# Designing a minibinder against the Toprim domain of YbjD

A protein surface that mixes nonpolar side chains with lysines, arginines and exposed backbone poses an awkward chemical problem. Covering the nonpolar groups releases water favorably, but burying their polar neighbors carries a cost. The site considered here, on the Toprim domain of the uncharacterized Escherichia coli protein YbjD, presents this problem to a 94-residue helical minibinder.

Target sequence: RCWLLVEGETETWVINELARQCGHHFDAEGIKVIEFAQSGLKPLVKFARRMGIEWHVLVDGDEAGKKYAATVRSLLNNDREAEREHLTALP

Starting binder sequence: DRELIRMVEEYMEKKSAILVAAFKLFLRSSKRSKKSPEEAKRVLKELFLEIMEEVLDEAKRSGVEDLEEIKRVLEREYRRFEEELDEEIRRFLQ

In silico complex, binder last:
């Protein structure tokens, strides 16, 4: 079971549609897509960590995405291996 | 200031909505979880209190005149948040 954290509705729609085109449905594979919006990233990551829920954050490469990536890295104490497991930044 | 109070209320409502959505997702998959709904509720209340403390600390640092009104808004949002979690647990147990 894994929580895939994305910024908003547009990202949620896009990632679900891409999965469907590849023959996958996140729910059937135990992956829940969750929107963190501007203010939800930190509390959602903290909740998932405290509950032992697998989580991953997907950000885009713009300035907002870089800010979110920095937040995730800070929550992980800049651990590079944890970053590989929990963060993906799109170019 | 009435605008500041409204901004705090809106901020906390957004945080509440996100955490309630996370709770709903947890409950739908909780049969596979080692953690109980009651433990998830406890963790979420702790997180909400941490957010409330951050807002209150920022209000104190900013020197706002109506600190007591901010406290009342924060406490009201906490009660609403807790009630929403309790309602989700009741639905889950049905």
């Amino acid at each position: 079971r894994c929580w895939l954290l994305v910024e908003g509705e547009t990202e949620t729609w896009v990632i679900n549609e891409l999965a469907r085109q590849c023959g996958h449905h996140f729910d059937a594979e135990g992956i829940k897509v969750i929107e963190f919006a501007q203010s939800g990233l930190k509390p959602l990551v903290k909740f998932a960590r405290r509950m032992g829920i697998e989580w991953h954050v997907l950000v885009d490469g713009d300035e907002a995405g870089k800010k979110y990536a920095a937040t995730v890295r800070s929550l992980l104490n800049n651990d590079r291996e944890a970053e590989r497991e929990h963060l993906t930044a799109l170019p | 200031d009435r605008e500041l109070i409204r901004m705090v209320e809106e901020y906390m409502e957004k945080k509440s909505a996100i955490l309630v959505a996370a709770f709903k997702l947890f409950l739908r998959s909780s049969k596979r979880s080692k953690k109980s709904p009651e433990e998830a509720k406890r963790v979420l209340k702790e997180l909400f209190l941490e957010i409330m403390e951050e807002v209150l600390d920022e209000a104190k640092r900013s020197g706002v005149e109506d600190l007591e009104e901010i406290k009342r808004v924060l406490e009201r949002e906490y009660r609403r948040f807790e009630e929403e979690l309790d309602e989700e647990i009741r639905r889950f147990l049905q």

All structures and outcomes are computational predictions, and none has been measured in a laboratory. Each trial makes changes to the binder and is compared with the parent sequence, meaning the best design up to that point.

## Helix 2 and its surroundings

Trial 1, S30→W + L47→S, ranks worse than the starting sequence. It puts a bulky indole in the binder's loop and a small polar group in helix 2. Neither design is placed reliably on the target, so contacts cannot explain the difference.

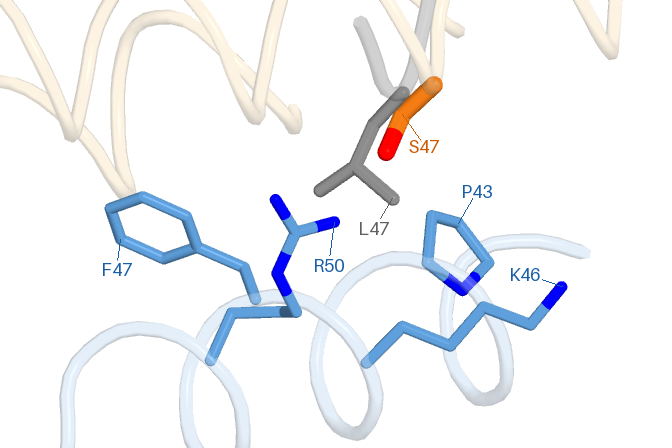
Binder L47→S with target P43, K46, F47 and R50, showing the old side chain in gray, the new one in orange and the target residues in blue. Each close-up shows one of several predicted models, with close polar atoms joined by dashes; the discussion ignores those that don't recur across predictions.

In trial 2, L19→I + L47→N is predicted to be neutral and is not kept. Helix 1 exchanges one aliphatic isomer for another and helix 2 receives an amide, but the binder's placement remains uncertain.

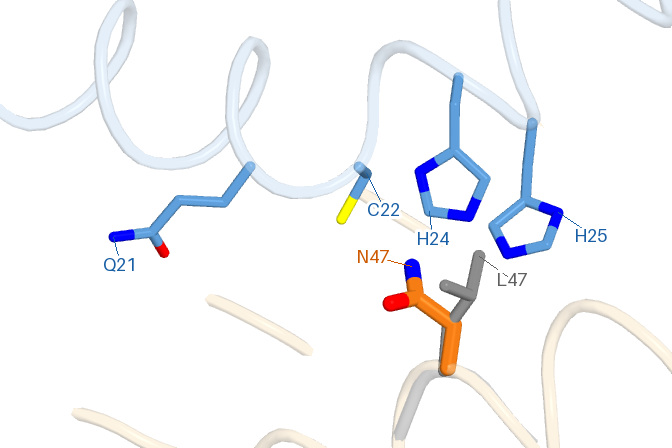
Binder L47→N with target Q21, C22, H24 and H25.

Trial 3 combines K15→E + A22→V + L47→N and is predicted to impair binding. The same amide now accompanies a charge reversal and added bulk in helix 1. Without a dependable complex, the cause is unresolved.

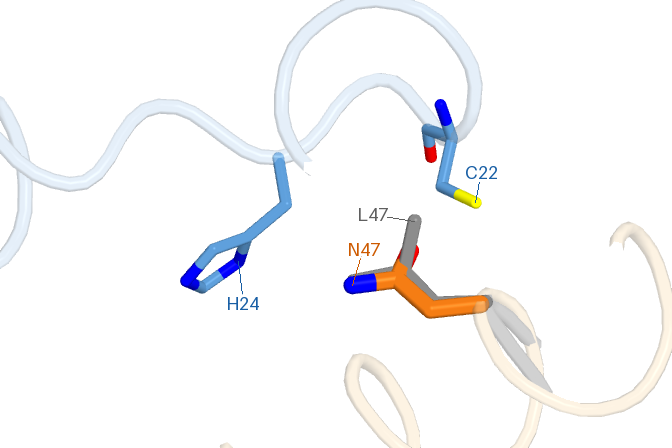
Binder L47→N beside target C22 and H24.

The single change S33→Q, in trial 4, ranks worse. Lengthening this polar loop residue yields no defined interface to interpret, and the starting design remains the parent sequence.

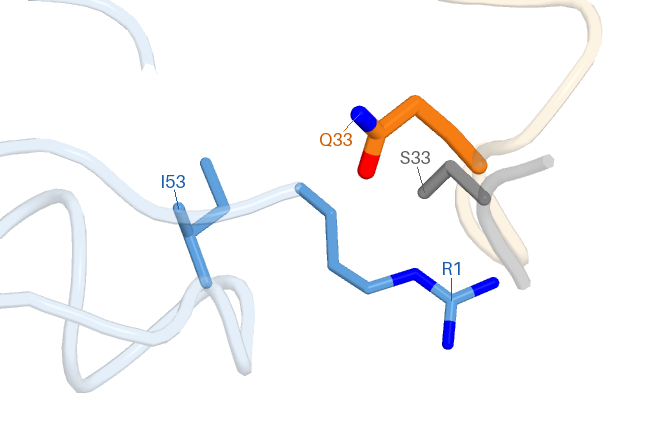
Binder S33→Q with target R1 and I53.

Trial 5, L47→I, is predicted to be strongly advantageous and is carried forward. The binder now adopts a well-defined position, with its I47 resting against target P43, K46 and F47. Isoleucine is the same size as leucine but branches nearer the backbone. Since neither leucine nor the polar replacements gave a reliable complex, the site probably selects for shape as well as hydrophobicity. The proline ring, lysine methylenes and phenyl ring together offer a suitably nonpolar surface.

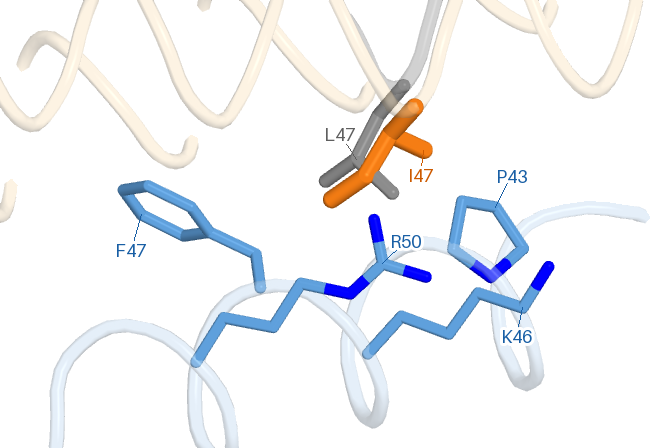
Binder L47→I with target P43, K46, F47 and R50.

## Helix 1 and the target surface from S39 to I53

Trial 6 introduces K15→A + I18→A + E54→D, which ranks better and becomes the parent sequence. Binder K15 donated a hydrogen bond to the backbone of target S39, whereas A15 lies against that serine and bonds through its own backbone. Binder A18 retains contact with target L44 but gives up target G40, and binder D54 preserves the salt bridge to target K42. Elsewhere, binder Y11 gains packing and a backbone hydrogen bond with target S39, while binder F26 loses target F47. Smaller side chains may let helix 1 settle closer to the target loop, although no change is tested alone.

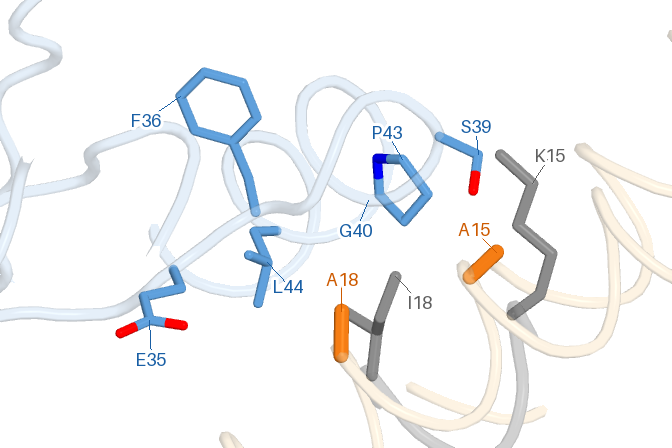
Binder I18→A and K15→A with target E35, F36, S39, G40, P43 and L44.

Y11→F + K14→A, in trial 7, is predicted to be severely damaging. Binder F11 keeps the tyrosine's contacts with target S39, and position 14 loses only a glancing contact with target A37. However, binder A15 no longer nestles against target S39, and the bridge from binder D54 to target K42 disappears. The small local differences hardly explain so large an effect, and the missing hydroxyl and missing charge cannot be separated.

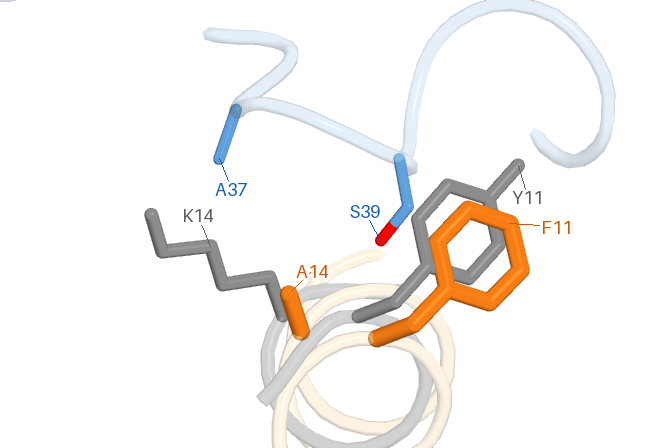
Binder Y11→F and K14→A with target A37 and S39.

Trial 8, A22→P + I47→L, ranks far worse. In the parent sequence, A22 meets target W3 and F47, and I47 meets target P43, K46 and F47; the variant has no reliable placement. Proline may disrupt helix 1, since it lacks a backbone amide hydrogen, but reversing the change of trial 5 could be sufficient.

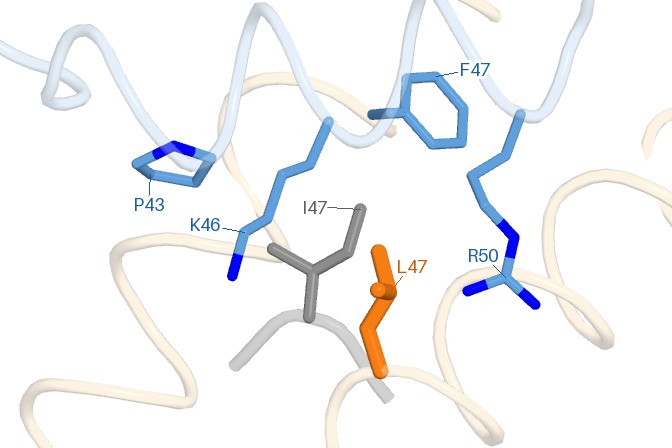
Binder I47→L with target P43, K46, F47 and R50.

In trial 9, A15→K + A18→I + I47→L is predicted to impair binding greatly. The alanines that touched target S39 and L44 revert to their starting identities, as does binder position 47, and the complex again becomes uncertain. Only D54 distinguishes this binder from the start, so that aspartate alone does not establish the modelled interface.

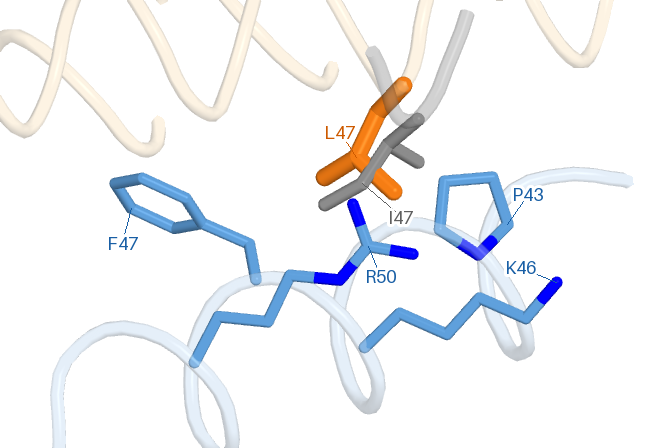
Binder I47→L beside target P43, K46, F47 and R50.

Trial 10, A22→G + F26→Y, is predicted to be beneficial, and both changes enter the parent sequence. Binder A22 sat against target W3 and F47, whereas G22 only grazes these and target L44. The binder's ring at position 26, previously in contact with target M51, now also reaches target F47 and I53. Binder K14 gains a hydrogen bond to target Q38, while binder A40 loses target M51. Glycine usually costs helix stability, but here it may make room for broader aromatic packing. The gain can be assigned only to the pair.

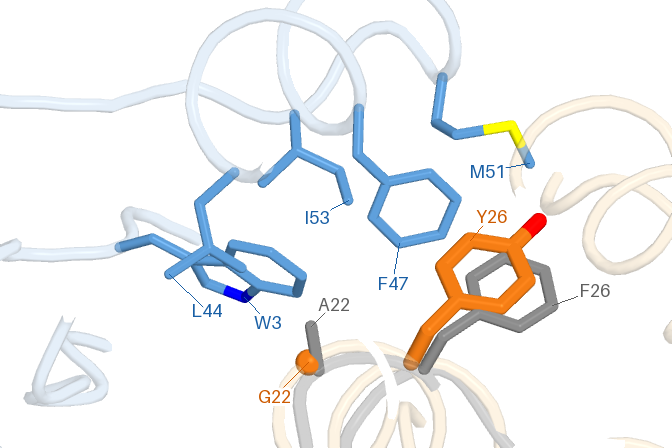
Binder F26→Y and A22→G with target W3, L44, F47, M51 and I53.

Y11→V, tested alone in trial 11, is predicted to be highly deleterious. Valine merely brushes target S39, without the packing or backbone hydrogen bond seen with tyrosine. Binder A15 also loses its hold on that serine and binder L19 leaves target L44, although binder A18 gains target G40. A short, β-branched side chain seems to support this stretch of helix poorly, showing how even a backbone bond can depend on side-chain identity.

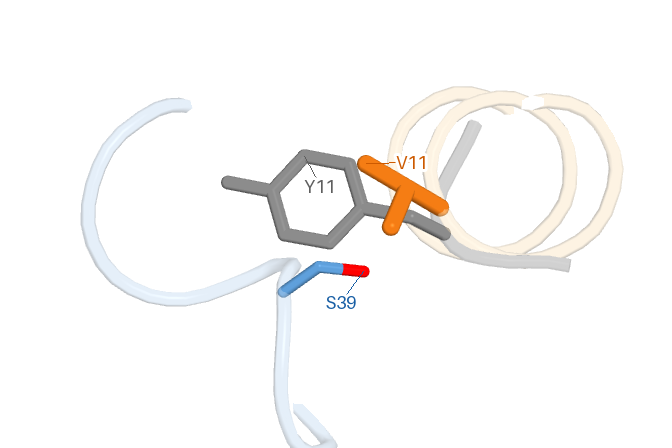
Binder Y11→V with target S39.

Trial 12 makes K14→E + G22→A + E75→R and ranks worse. The hydrogen bond from binder position 14 moves from target Q38 to S39, and binder A15 loses its packing on that serine. Binder A22 recovers contact with target W3 and F47, while position 75 in helix 3 makes no lasting contact in either form. Disturbance at the target loop is a plausible cause, though the restored methyl group or the distant charge reversal may contribute.

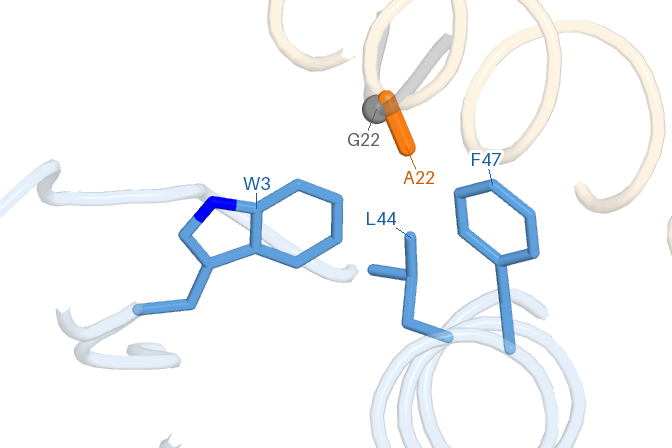
Binder G22→A with target W3, L44 and F47.

In trial 13, A15→N is predicted to impair binding. Alanine's close fit and backbone bond to target S39 give way to faint contact with target S39 and P43. The binder also loses the Y11 bond to target S39, L19 packing on target L44 and the D54 bridge to target K42, while its A40 regains target M51. In keeping with trial 6, there appears to be little room for a larger polar residue here.

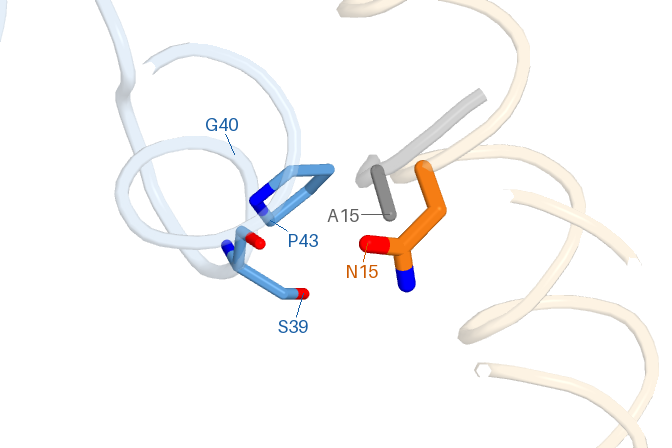
Binder A15→N with target S39, G40 and P43.

## The binder loop and its flanking helices

Trial 14, K14→E + S30→G, is predicted to be damaging. Binder E14 again bonds to target S39 instead of Q38, and G30 lacks the serine's hydrogen bond to target R1. Binder A15 and L19 lose their packing on target S39 and L44, respectively, although binder A40 picks up target M51. The resemblance to trial 12 casts suspicion on the glutamate, but neither trial isolates it.

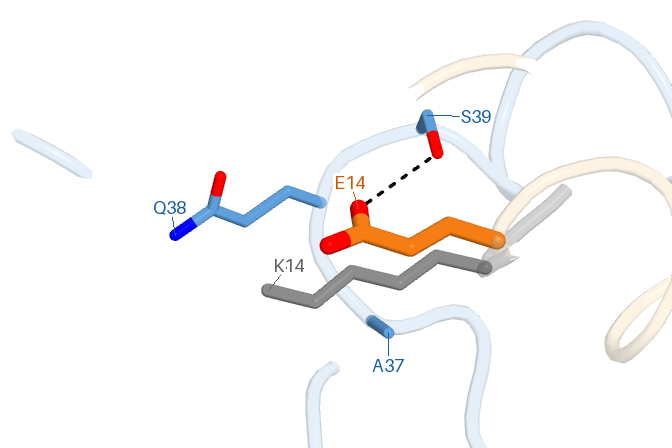
Binder K14→E with target A37, Q38 and S39.

With S29→K + L44→W, trial 15 ranks far worse. In the parent sequence, S29 hydrogen-bonds to target R1 and binder L44 lies against target F47. The variant cannot be placed with confidence. Lysine may be repelled by the arginine, and tryptophan may crowd the phenylalanine, but both explanations are conjectural.

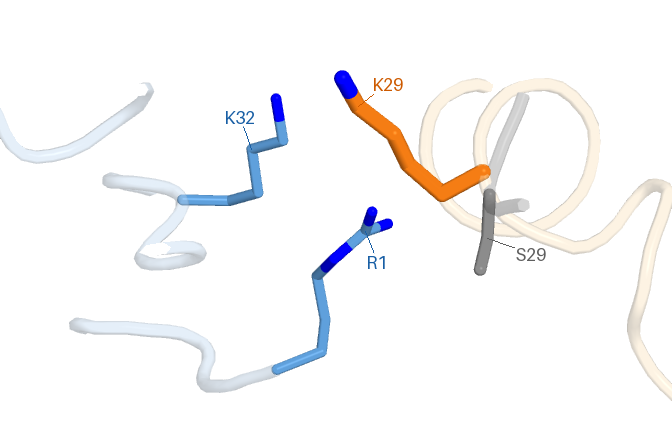
Binder S29→K with target R1 and K32.

Trial 16, L25→I + S29→A + E50→K, is predicted to be strongly deleterious. Binder I25 extends its contact from target I34 to W3 and K32, but binder A29 loses the bond to target R1. The charge reversal removes the salt bridges from binder E50 to target K46 and R50. Binder D54 also parts from target K42, and binder I47 from target R50. New contacts, binder A18 with target F36 and a bridge from binder E46 to target R50, do not compensate. A positive charge facing a basic helix is a likely liability, though its share is unknown.

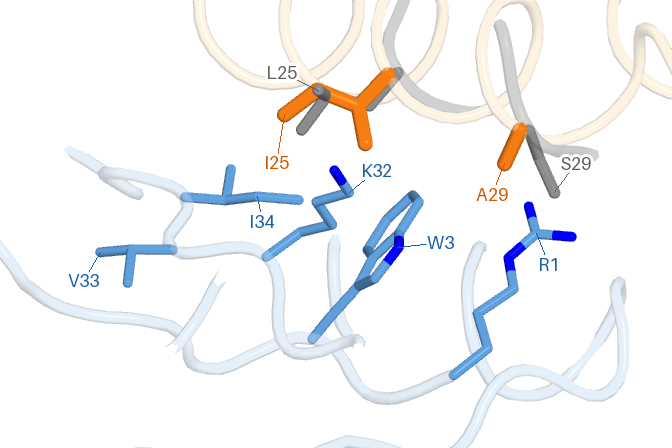
Binder L25→I and S29→A with target R1, W3, K32, V33 and I34.

In trial 17, L19→V + L44→V + I47→Y ranks far worse. In the parent sequence, L19 covers target P43 and L44, binder L44 meets target F47, and binder I47 spans target P43, K46, F47 and R50. No dependable complex remains after the changes. The valines may leave gaps, while tyrosine may overfill the space that suits isoleucine.

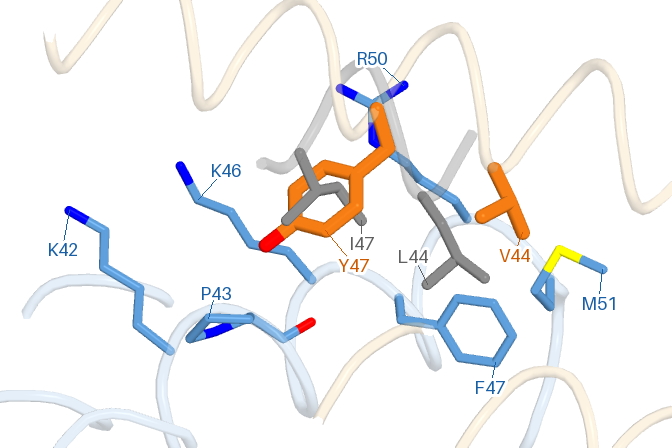
Binder I47→Y and L44→V with target K42, P43, K46, F47, R50 and M51.

## The interface as a whole

The best design is that of trial 10, which carries K15→A + I18→A + A22→G + F26→Y + L47→I + E54→D. It ranks far better than the start and has a confidently predicted interface.

Final binder sequence: DRELIRMVEEYMEKASAALVAGFKLYLRSSKRSKKSPEEAKRVLKEIFLEIMEDVLDEAKRSGVEDLEEIKRVLEREYRRFEEELDEEIRRFLQ

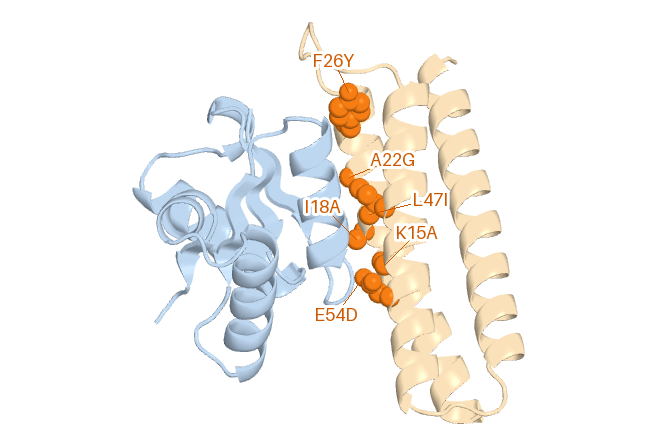
The final complex, with the target in pale blue, the binder in pale orange and side chains that differ from the start as orange spheres.

The predictions favor a closely fitted nonpolar center over target P43, L44, F47 and M51. Isoleucine at binder position 47 has the clearest support, surrounded by binder L19, A40, V43, L44 and I51. Along helix 1, they favor tyrosine at 11, lysine at 14 and alanine at 15 against target Q38 and S39. Alanine at 18, glycine at 22 and tyrosine at 26 are also favored, though only as parts of combined changes.

At the rim, the preferred design sets acidic E50 and D54 against target K42, K46 and R50, and its S29 and S30 accept or donate hydrogen bonds with target R1. Binder K31 and K35 bond to the backbone of target G52 and R50, respectively.

Single changes argue against leucine at binder position 47, valine at 11 and asparagine at 15. Combined changes suggest, less certainly, avoiding glutamate at 14, proline at 22, lysine at 29 or 50, and large aromatic side chains at 44 or 47.